Researcher: The target is a DUF2247 family protein from Pseudomonadota, possibly a single domain of it. Where does the nanobody sit?

Target sequence: MRSQSDILEDIANFKPMAGSWLPLDNLLNELWLAGEPSVSILPTLFGVFERFPADDGAGVLWSIVHGVEALPYNYEPLLRESYSRTPSEMARIMLARLAKSSGAA

Starting nanobody: EVQLVESGGGVVQPGGSLRLSCAASGFTSSEDNNYWYRQAAGIERELIASIYHGDITDYVKSVKGRFTISRDNSENTMYLQMNSLRAEDTGLYYCAKMYFPRFRRRRRRPGIYLYWGQGTLVTVSS

A model of the two together, with the target as the first chain:
């Protein structure tokens, strides 16, 4: 089983080849199954949103949304920093989901 | 508790069709990714189809255009429609679910987990 930092390096370097996002899904699943991810994974995961700002990854980027939301961390500050740096559709969606879950409205 | 159960496997001639079902029970959230894998004798289990949020689907090249993954959330059931079957499609077919439960205060660790069914056998032979 690979270290968390090795998996994160591959995620950070991921590019879809011939439109395929399944290799990213495999990396994310490896990350989720490697044990409890630390909060330090969040910049790398949100970095994927920043590198592909108009894309949902053929649905794969929802794995980042759901995976981060399942973790016991306050991801909002890092998510807002990511959106500020490079606005992305997936970060916008995730911020909207966060606003709804807080009971606003 | 949580359970995935495949059905619909069988023997079929080349060029034929089968529809596999995967019934899910015991899951408390729809925040998940669903997959079909297959395993031929002596080979590692391989991912062949996936379905994500919003019923967005993807496939490996060897099945794209021939296989269709779908789901019916009202029945908690996922399907794999297999058309134009070939001898190399013979194997044990597994459904799998990467489950993302919502975080709760009392939970001390993430509940993210990959669940597997027991498999259903597909044999394509003349």
């Amino acid at each position: 089983m690979r270290s968390q930092s090795d998996i994160l390096e591959d995620i950070a370097n991921f590019k879809p080849m011939a439109g395929s996002w399944l290799p990213l899904d495999n990396l994310l699943n490896e990350l989720w199954l490697a044990g409890e991810p630390s909060v330090s994974i969040l910049p790398t995961l949100f970095g994927v949103f920043e590198r592909f700002p108009a894309d949902d990854g053929a649905g794969v980027l929802w794995s980042i949304v759901h995976g981060v939301e399942a973790l016991p961390y306050n991801y909002e500050p890092l998510l807002r920093e990511s959106y500020s740096r490079t606005p992305s559709e997936m970060a916008r969606i995730m911020l909207a989901r966060l606003a709804k879950s807080s009971g606003a409205a | 508790e949580v359970q995935l159960v495949e059905s619909g496997g069988g023997v079929v001639q080349p060029g034929g069709s089968l529809r596999l079902s995967c019934a899910a029970s015991g899951f408390t959230s729809s925040e998940d990714n669903n997959y079909w894998y297959r395993q031929a004798a002596g080979i590692e289990r391989e991912l062949i189809a996936s379905i994500y949020h919003g019923d967005i689907t993807d496939y490996v090249k060897s099945v794209k255009g021939r296989f269709t993954i779908s789901r019916d959330n009202s029945e908690n059931t996922m399907y794999l429609q297999m058309n134009s079957l070939r001898a190399e499609d013979t194997g044990l077919y597994y459904c799998a679910k990467m489950y993302f439960p919502r975080f709760r205060r009392r939970r001390r660790r993430p509940g993210i987990y990959l669940y597997w069914g027991q498999g259903t056998l597909v044999t394509v032979s003349s």

Modeller: On a mostly helical surface, with a hydrophobic patch around Trp32, Leu33, Gly67 and Ala70, and polar residues including Asp25, Asn29 and Ser63. All structures and binding outcomes here are computed, not measured. Numbering is sequential along each chain, without an antibody scheme.

Researcher: Binder Glu31, in CDR1, hydrogen bonds to target His66, rests against it and forms a salt bridge with Arg97. Does binding survive Glu31 to Asp intact?

Modeller: Yes, predicted binding is about the same. The shorter acid loses the hydrogen bond but keeps the other contacts. The starting design stays.

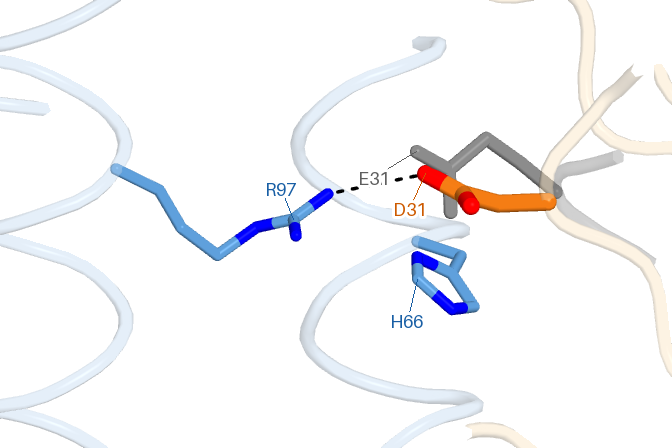
Glu31 to Asp near target His66 and Arg97, with the old side chain gray, the new one orange and target residues blue. Each close-up shows one of several predicted models, with close polar atoms joined by dashes; the description keeps to bonds found in a majority of the models.

Researcher: Binder Ile112, in CDR3, lies against target Trp32, Gly67 and Ala70. What is expected of Ile112 to Asn?

Modeller: Likely severely impaired binding, so Ile stays. No reliable pose emerges; a polar amide probably suits this hydrophobic patch poorly.

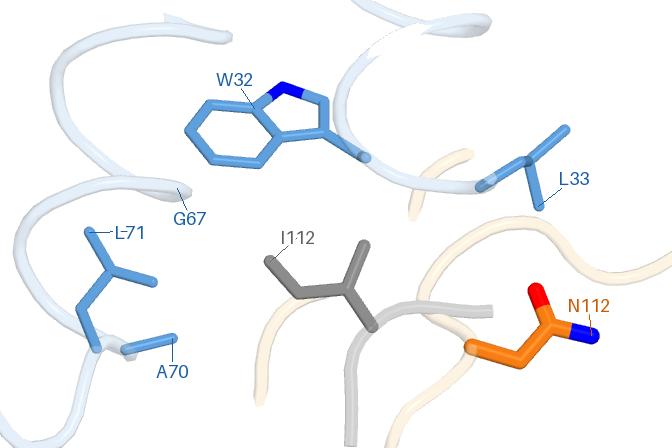
Ile112 to Asn near target Trp32, Gly67 and Ala70.

Researcher: Binder Phe103, in CDR3, only grazes target Glu69 and Leu71. True or false: Phe103 to Ala would outperform the best design so far.

Modeller: False, they are predicted to tie, and Phe stays. Ala still brushes Glu69, while binder Asn33 and Arg109 gain contacts with target Ser63 and Pro72, respectively. The ring seems to contribute little here.

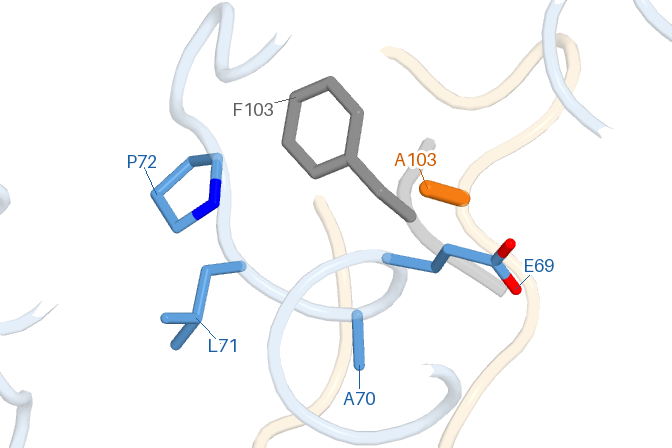
Phe103 to Ala near target Glu69 and Leu71.

Researcher: At that same lightly engaged position, does binding hold with Phe103 to Leu?

Modeller: Yes, it is modelled as comparable, although Leu makes no lasting target contact. This also suggests a dispensable side chain. Phe remains.

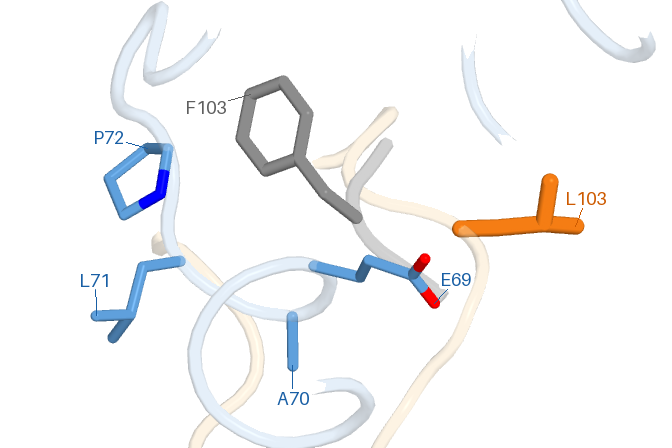
Phe103 to Leu near target Glu69 and Leu71.

Researcher: Binder Pro101, in CDR3, just reaches target Ala70. What is expected of Pro101 to Val?

Modeller: Likely improved binding, and Val is carried forward. It hardly touches Ala70 either, but binder Arg102 gains packing and a salt bridge with target Glu69, and binder Asn33 hydrogen bonds to target Ser63. Removing proline's backbone constraint may let the loop settle better.

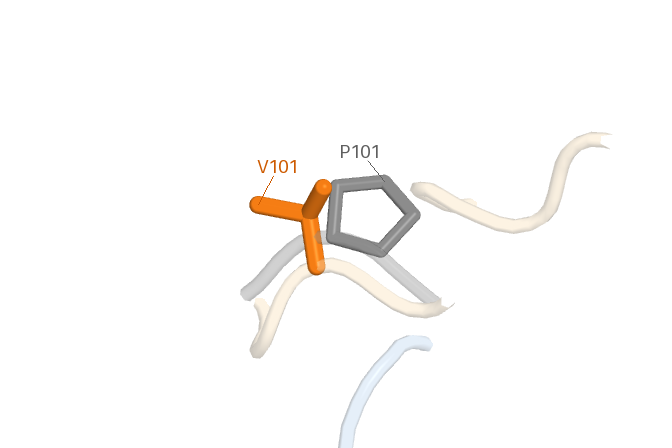
Pro101 to Val, with no target residue close enough to draw.

Researcher: Binder Tyr35, in CDR1, leans on target Asp25 and hydrogen bonds to it and Asn29. True or false: Tyr35 to Phe would beat the best design so far.

Modeller: False, it is predicted to bind far worse, so Tyr stays. Phe only skims both residues, and binder Glu31 and Asn33 lose their hydrogen bonds too. The hydroxyl probably anchors this polar region.

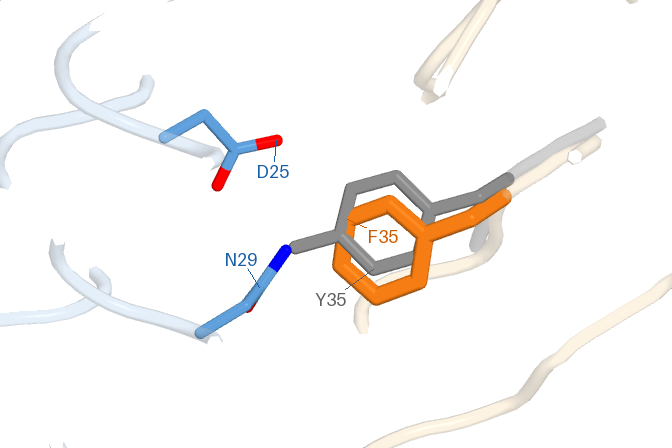
Tyr35 to Phe near target Asp25 and Asn29.

Researcher: Binder Leu114, in CDR3, contacts target Leu33. Does binding survive Leu114 to Ile?

Modeller: Yes, essentially unchanged in the prediction, and Leu stays. The similarly sized Ile keeps that contact, while gains and losses elsewhere, mostly in CDR2, may cancel.

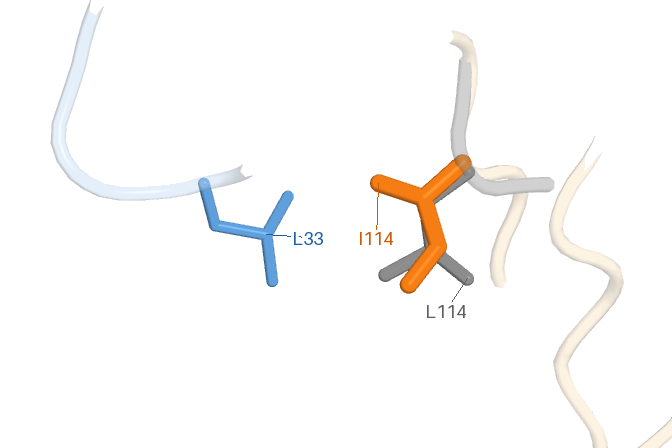
Leu114 to Ile beside target Leu33.

Researcher: Binder Gly111, in CDR3, shares a backbone hydrogen bond with target Ala70. What is expected of Gly111 to Trp?

Modeller: Likely much weaker binding, so Gly stays. Trp rests on Ala70 without that bond, binder Pro110 leaves target Leu71, and binder Ile112 leaves target Gly67. The bulk may displace a closely fitted loop.

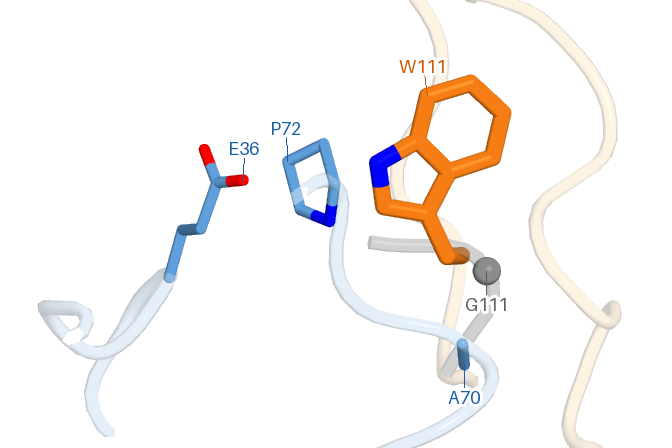
Gly111 to Trp near target Glu36, Ala70 and Pro72.

Researcher: Binder Met98, in CDR3, lies against target Asn29 and Leu33. True or false: the Met98 to Phe variant would come out ahead.

Modeller: False, predicted binding weakens, and Met stays. Phe keeps both contacts and adds target Trp32, but binder Tyr52 and Ile112 lose contact with target Gly59 and Gly67, respectively. A rigid ring may fit less easily than flexible Met.

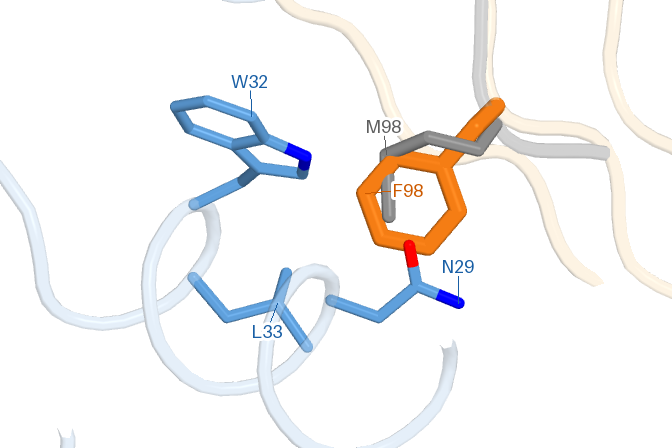
Met98 to Phe near target Asn29, Trp32 and Leu33.

Researcher: Returning to binder Leu114, against target Leu33, does binding hold with Leu114 to Asn?

Modeller: Yes, it is predicted to be similar, and Leu remains. Asn also contacts Leu33, so this position apparently does not require a hydrophobic side chain.

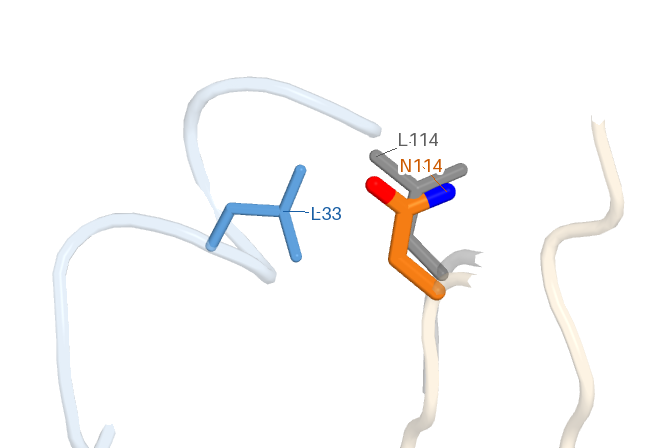
Leu114 to Asn beside target Leu33.

Researcher: Binder Glu31 still bonds to target His66 and Arg97. With Val101 now in the binder, what is expected of Glu31 to Asp?

Modeller: Likely improved binding, and Asp is carried forward. It still touches His66, but loses the hydrogen bond and salt bridge and sits near the like-charged target Glu69, none of which explains a gain. The benefit may lie in CDR3, where Phe100 now meets target Ala70 and Pro110 meets target Glu36. The earlier tie suggests that this substitution depends on its background.

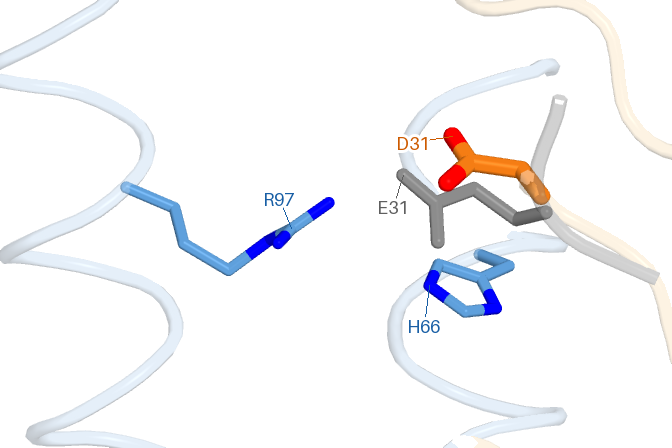
Glu31 to Asp near target His66 and Arg97.

Researcher: Binder Phe100, in CDR3, nestles against target Trp32, His66, Gly67 and Ala70. True or false: Phe100 to Ile would outperform the best design so far.

Modeller: False, it is predicted to fall far behind, so Phe stays. The complex has no dependable pose. A smaller, branched side chain probably cannot replace the broad ring.

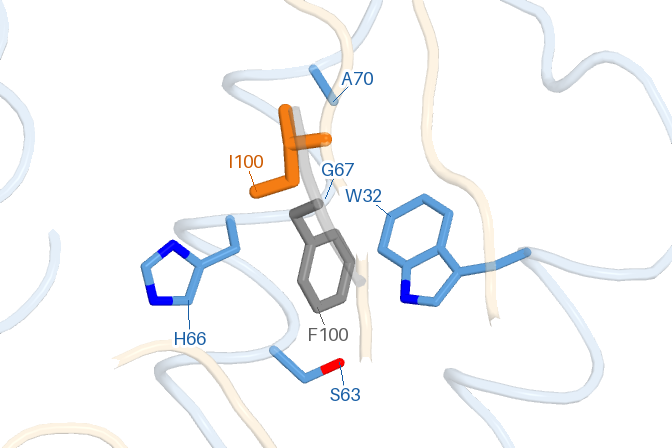
Phe100 to Ile near target Trp32, His66, Gly67 and Ala70.

Researcher: Binder Ile56, in CDR2, touches target Ala58 and Gly59. Does binding survive Ile56 to Lys?

Modeller: Yes, and it is predicted to improve, so Lys is carried forward. It keeps the Gly59 contact and forms a salt bridge with target Asp56. Binder Asp58 and Tyr59 gain hydrogen bonds along target Ser20 to Leu22, though CDR3 loses some contacts, including Gly111's backbone bond. Pairing opposite charges plausibly secures CDR2.

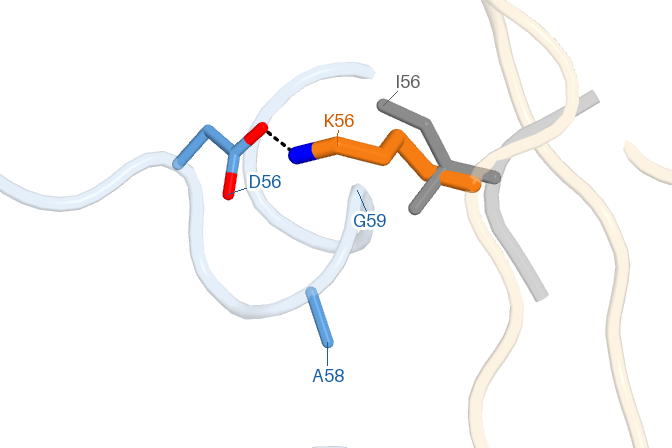
Ile56 to Lys near target Asp56, Ala58 and Gly59.

Researcher: Binder His53, in CDR2, rests on target Trp62. What is expected of His53 to Tyr?

Modeller: Likely comparable binding, so His stays. Tyr touches Trp62 and also target His66, but either ring seems sufficient.

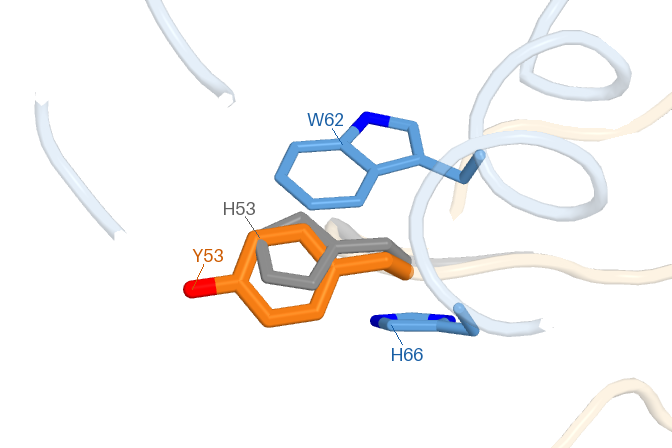
His53 to Tyr near target Trp62 and His66.

Researcher: Binder Asp58, in CDR2, hydrogen bonds to the target backbone at Trp21 and Leu22, and contacts target Leu22 and Ala58. True or false: Asp58 to Val would come out ahead.

Modeller: False, modelled binding is weaker, and Asp stays. Val keeps the packing but cannot make those hydrogen bonds, which probably explains the drop. Binder Asn33 and Tyr59 lose theirs as well.

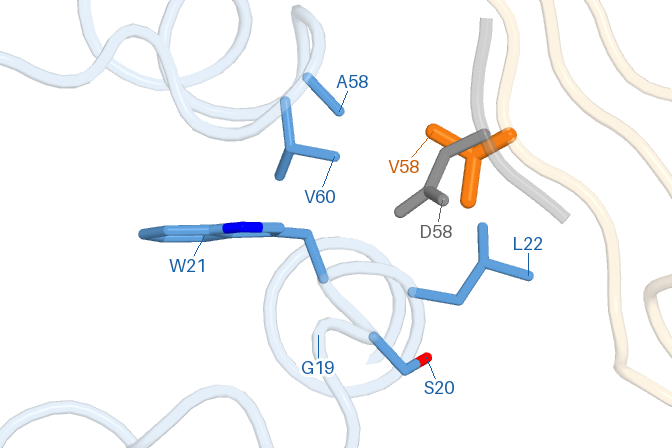
Asp58 to Val near target Trp21, Leu22 and Ala58.

Researcher: Binder Asn33, in CDR1, hydrogen bonds to target Ser63. Does binding hold with Asn33 to Asp?

Modeller: No, it is predicted to weaken sharply, so Asn stays. Asp only grazes target Ser63 and His66, and binder Phe100 loses target Trp32. Asp lacks the amide's hydrogen bond donor, and its charge may be unwelcome near target Asp25.

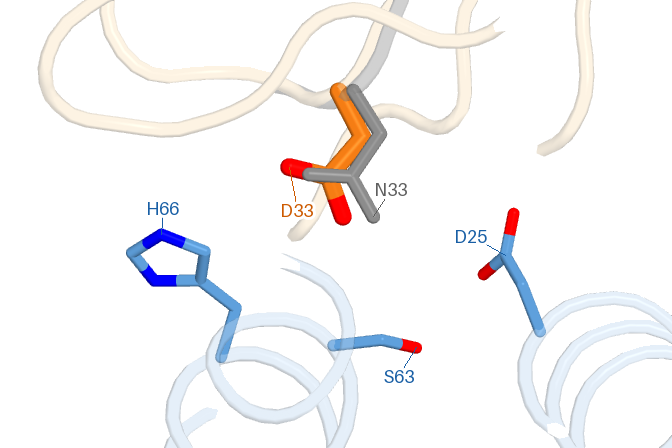
Asn33 to Asp near target Asp25, Ser63 and His66.

Researcher: Binder Phe100 currently contacts target Trp32, His66 and Gly67. What is expected of Phe100 to Gln?

Modeller: Likely greatly impaired binding, with no trustworthy pose, so Phe remains. Together with the Ile variant, this suggests that the ring's size and shape matter beyond hydrophobicity alone.

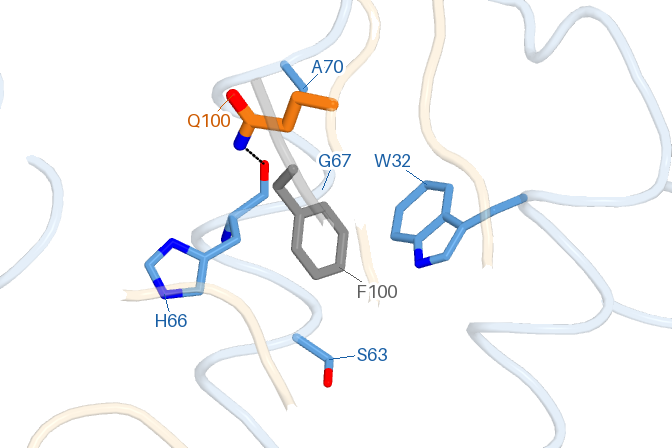
Phe100 to Gln near target Trp32, His66 and Gly67.

Researcher: Binder Met98 still touches target Asn29 and Leu33. True or false: Met98 to Tyr would beat the best design so far.

Modeller: False, predicted binding is far worse, and Met remains. Tyr keeps Asn29 but trades Leu33 for target Trp32, and CDR2 loses hydrogen bonds to target Ser20 and Leu22. As with Phe, a ring here may shift the binder's seating.

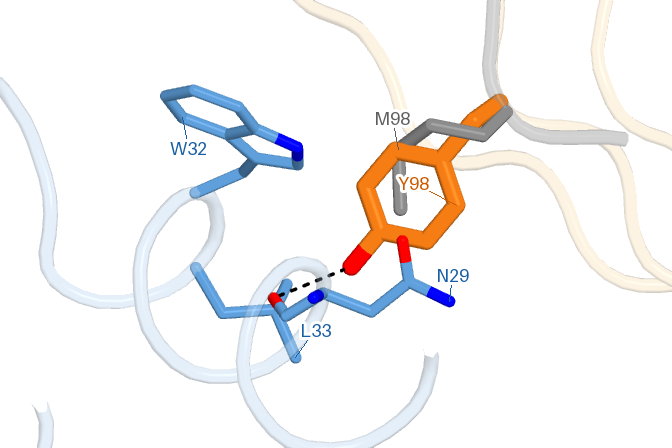
Met98 to Tyr near target Asn29, Trp32 and Leu33.

Researcher: Binder Tyr35 still hydrogen bonds to target Asp25 and Asn29. Does binding survive Tyr35 to Trp intact?

Modeller: No, it weakens greatly in the prediction, so Tyr stays. Trp bonds to Asp25 but merely rests against Asn29, and binder Asp31, Asn33 and Leu47 lose contacts. Neither Phe nor Trp seems able to replace a hydroxyl that engages both partners.

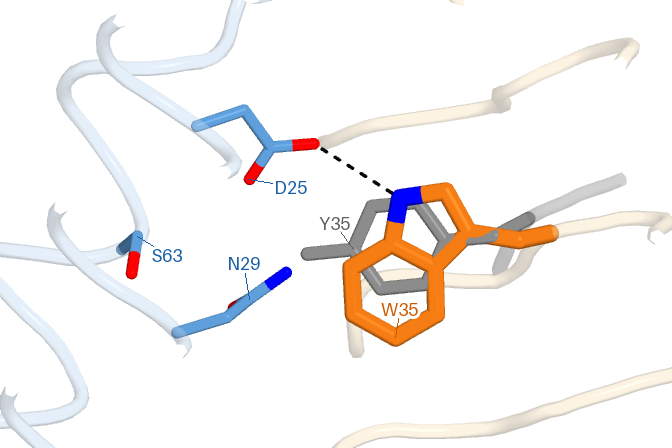
Tyr35 to Trp near target Asp25, Asn29 and Ser63.

Researcher: Which design is best overall?

Modeller: The one combining Pro101 to Val, Glu31 to Asp and Ile56 to Lys. It is predicted to bind far better than the start, with a confidently modelled interface.

Final sequence: EVQLVESGGGVVQPGGSLRLSCAASGFTSSDDNNYWYRQAAGIERELIASIYHGDKTDYVKSVKGRFTISRDNSENTMYLQMNSLRAEDTGLYYCAKMYFVRFRRRRRRPGIYLYWGQGTLVTVSS

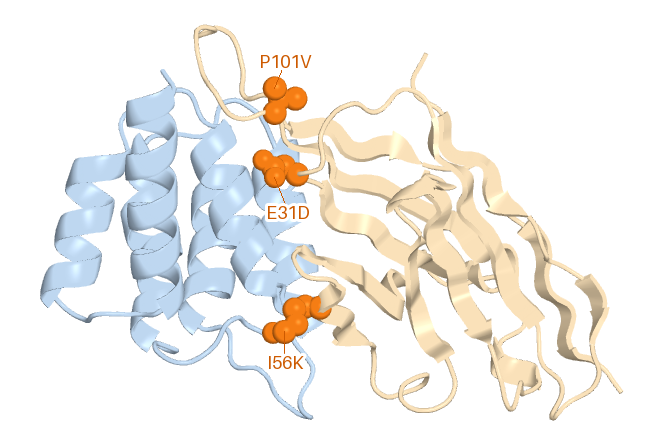
The whole final complex, with the target pale blue, the binder pale orange and side chains that differ from the start as orange spheres.

Researcher: What does this target want from a binder?

Modeller: The predictions favor an aromatic Phe100 and a hydrophobic Ile112 against target Trp32 and Gly67, supported by a flexible Met98 and a small Gly111 in the binder. They also favor precise hydrogen bonding: binder Tyr35 to target Asp25 and Asn29, binder Asn33 to target Ser63, and binder Asp58 to the target backbone. A positive binder Lys56 suits target Asp56. Binder Val101 is preferred to Pro, and alongside it Asp31 is preferred to Glu.

Binder positions 53, 103 and 114 tolerate the substitutions tried. The predictions disfavor rings at 98, bulk at 111, Ile or Gln at 100, a polar amide at 112, an acid at 33, and losing the hydrogen bonds at 35 or 58.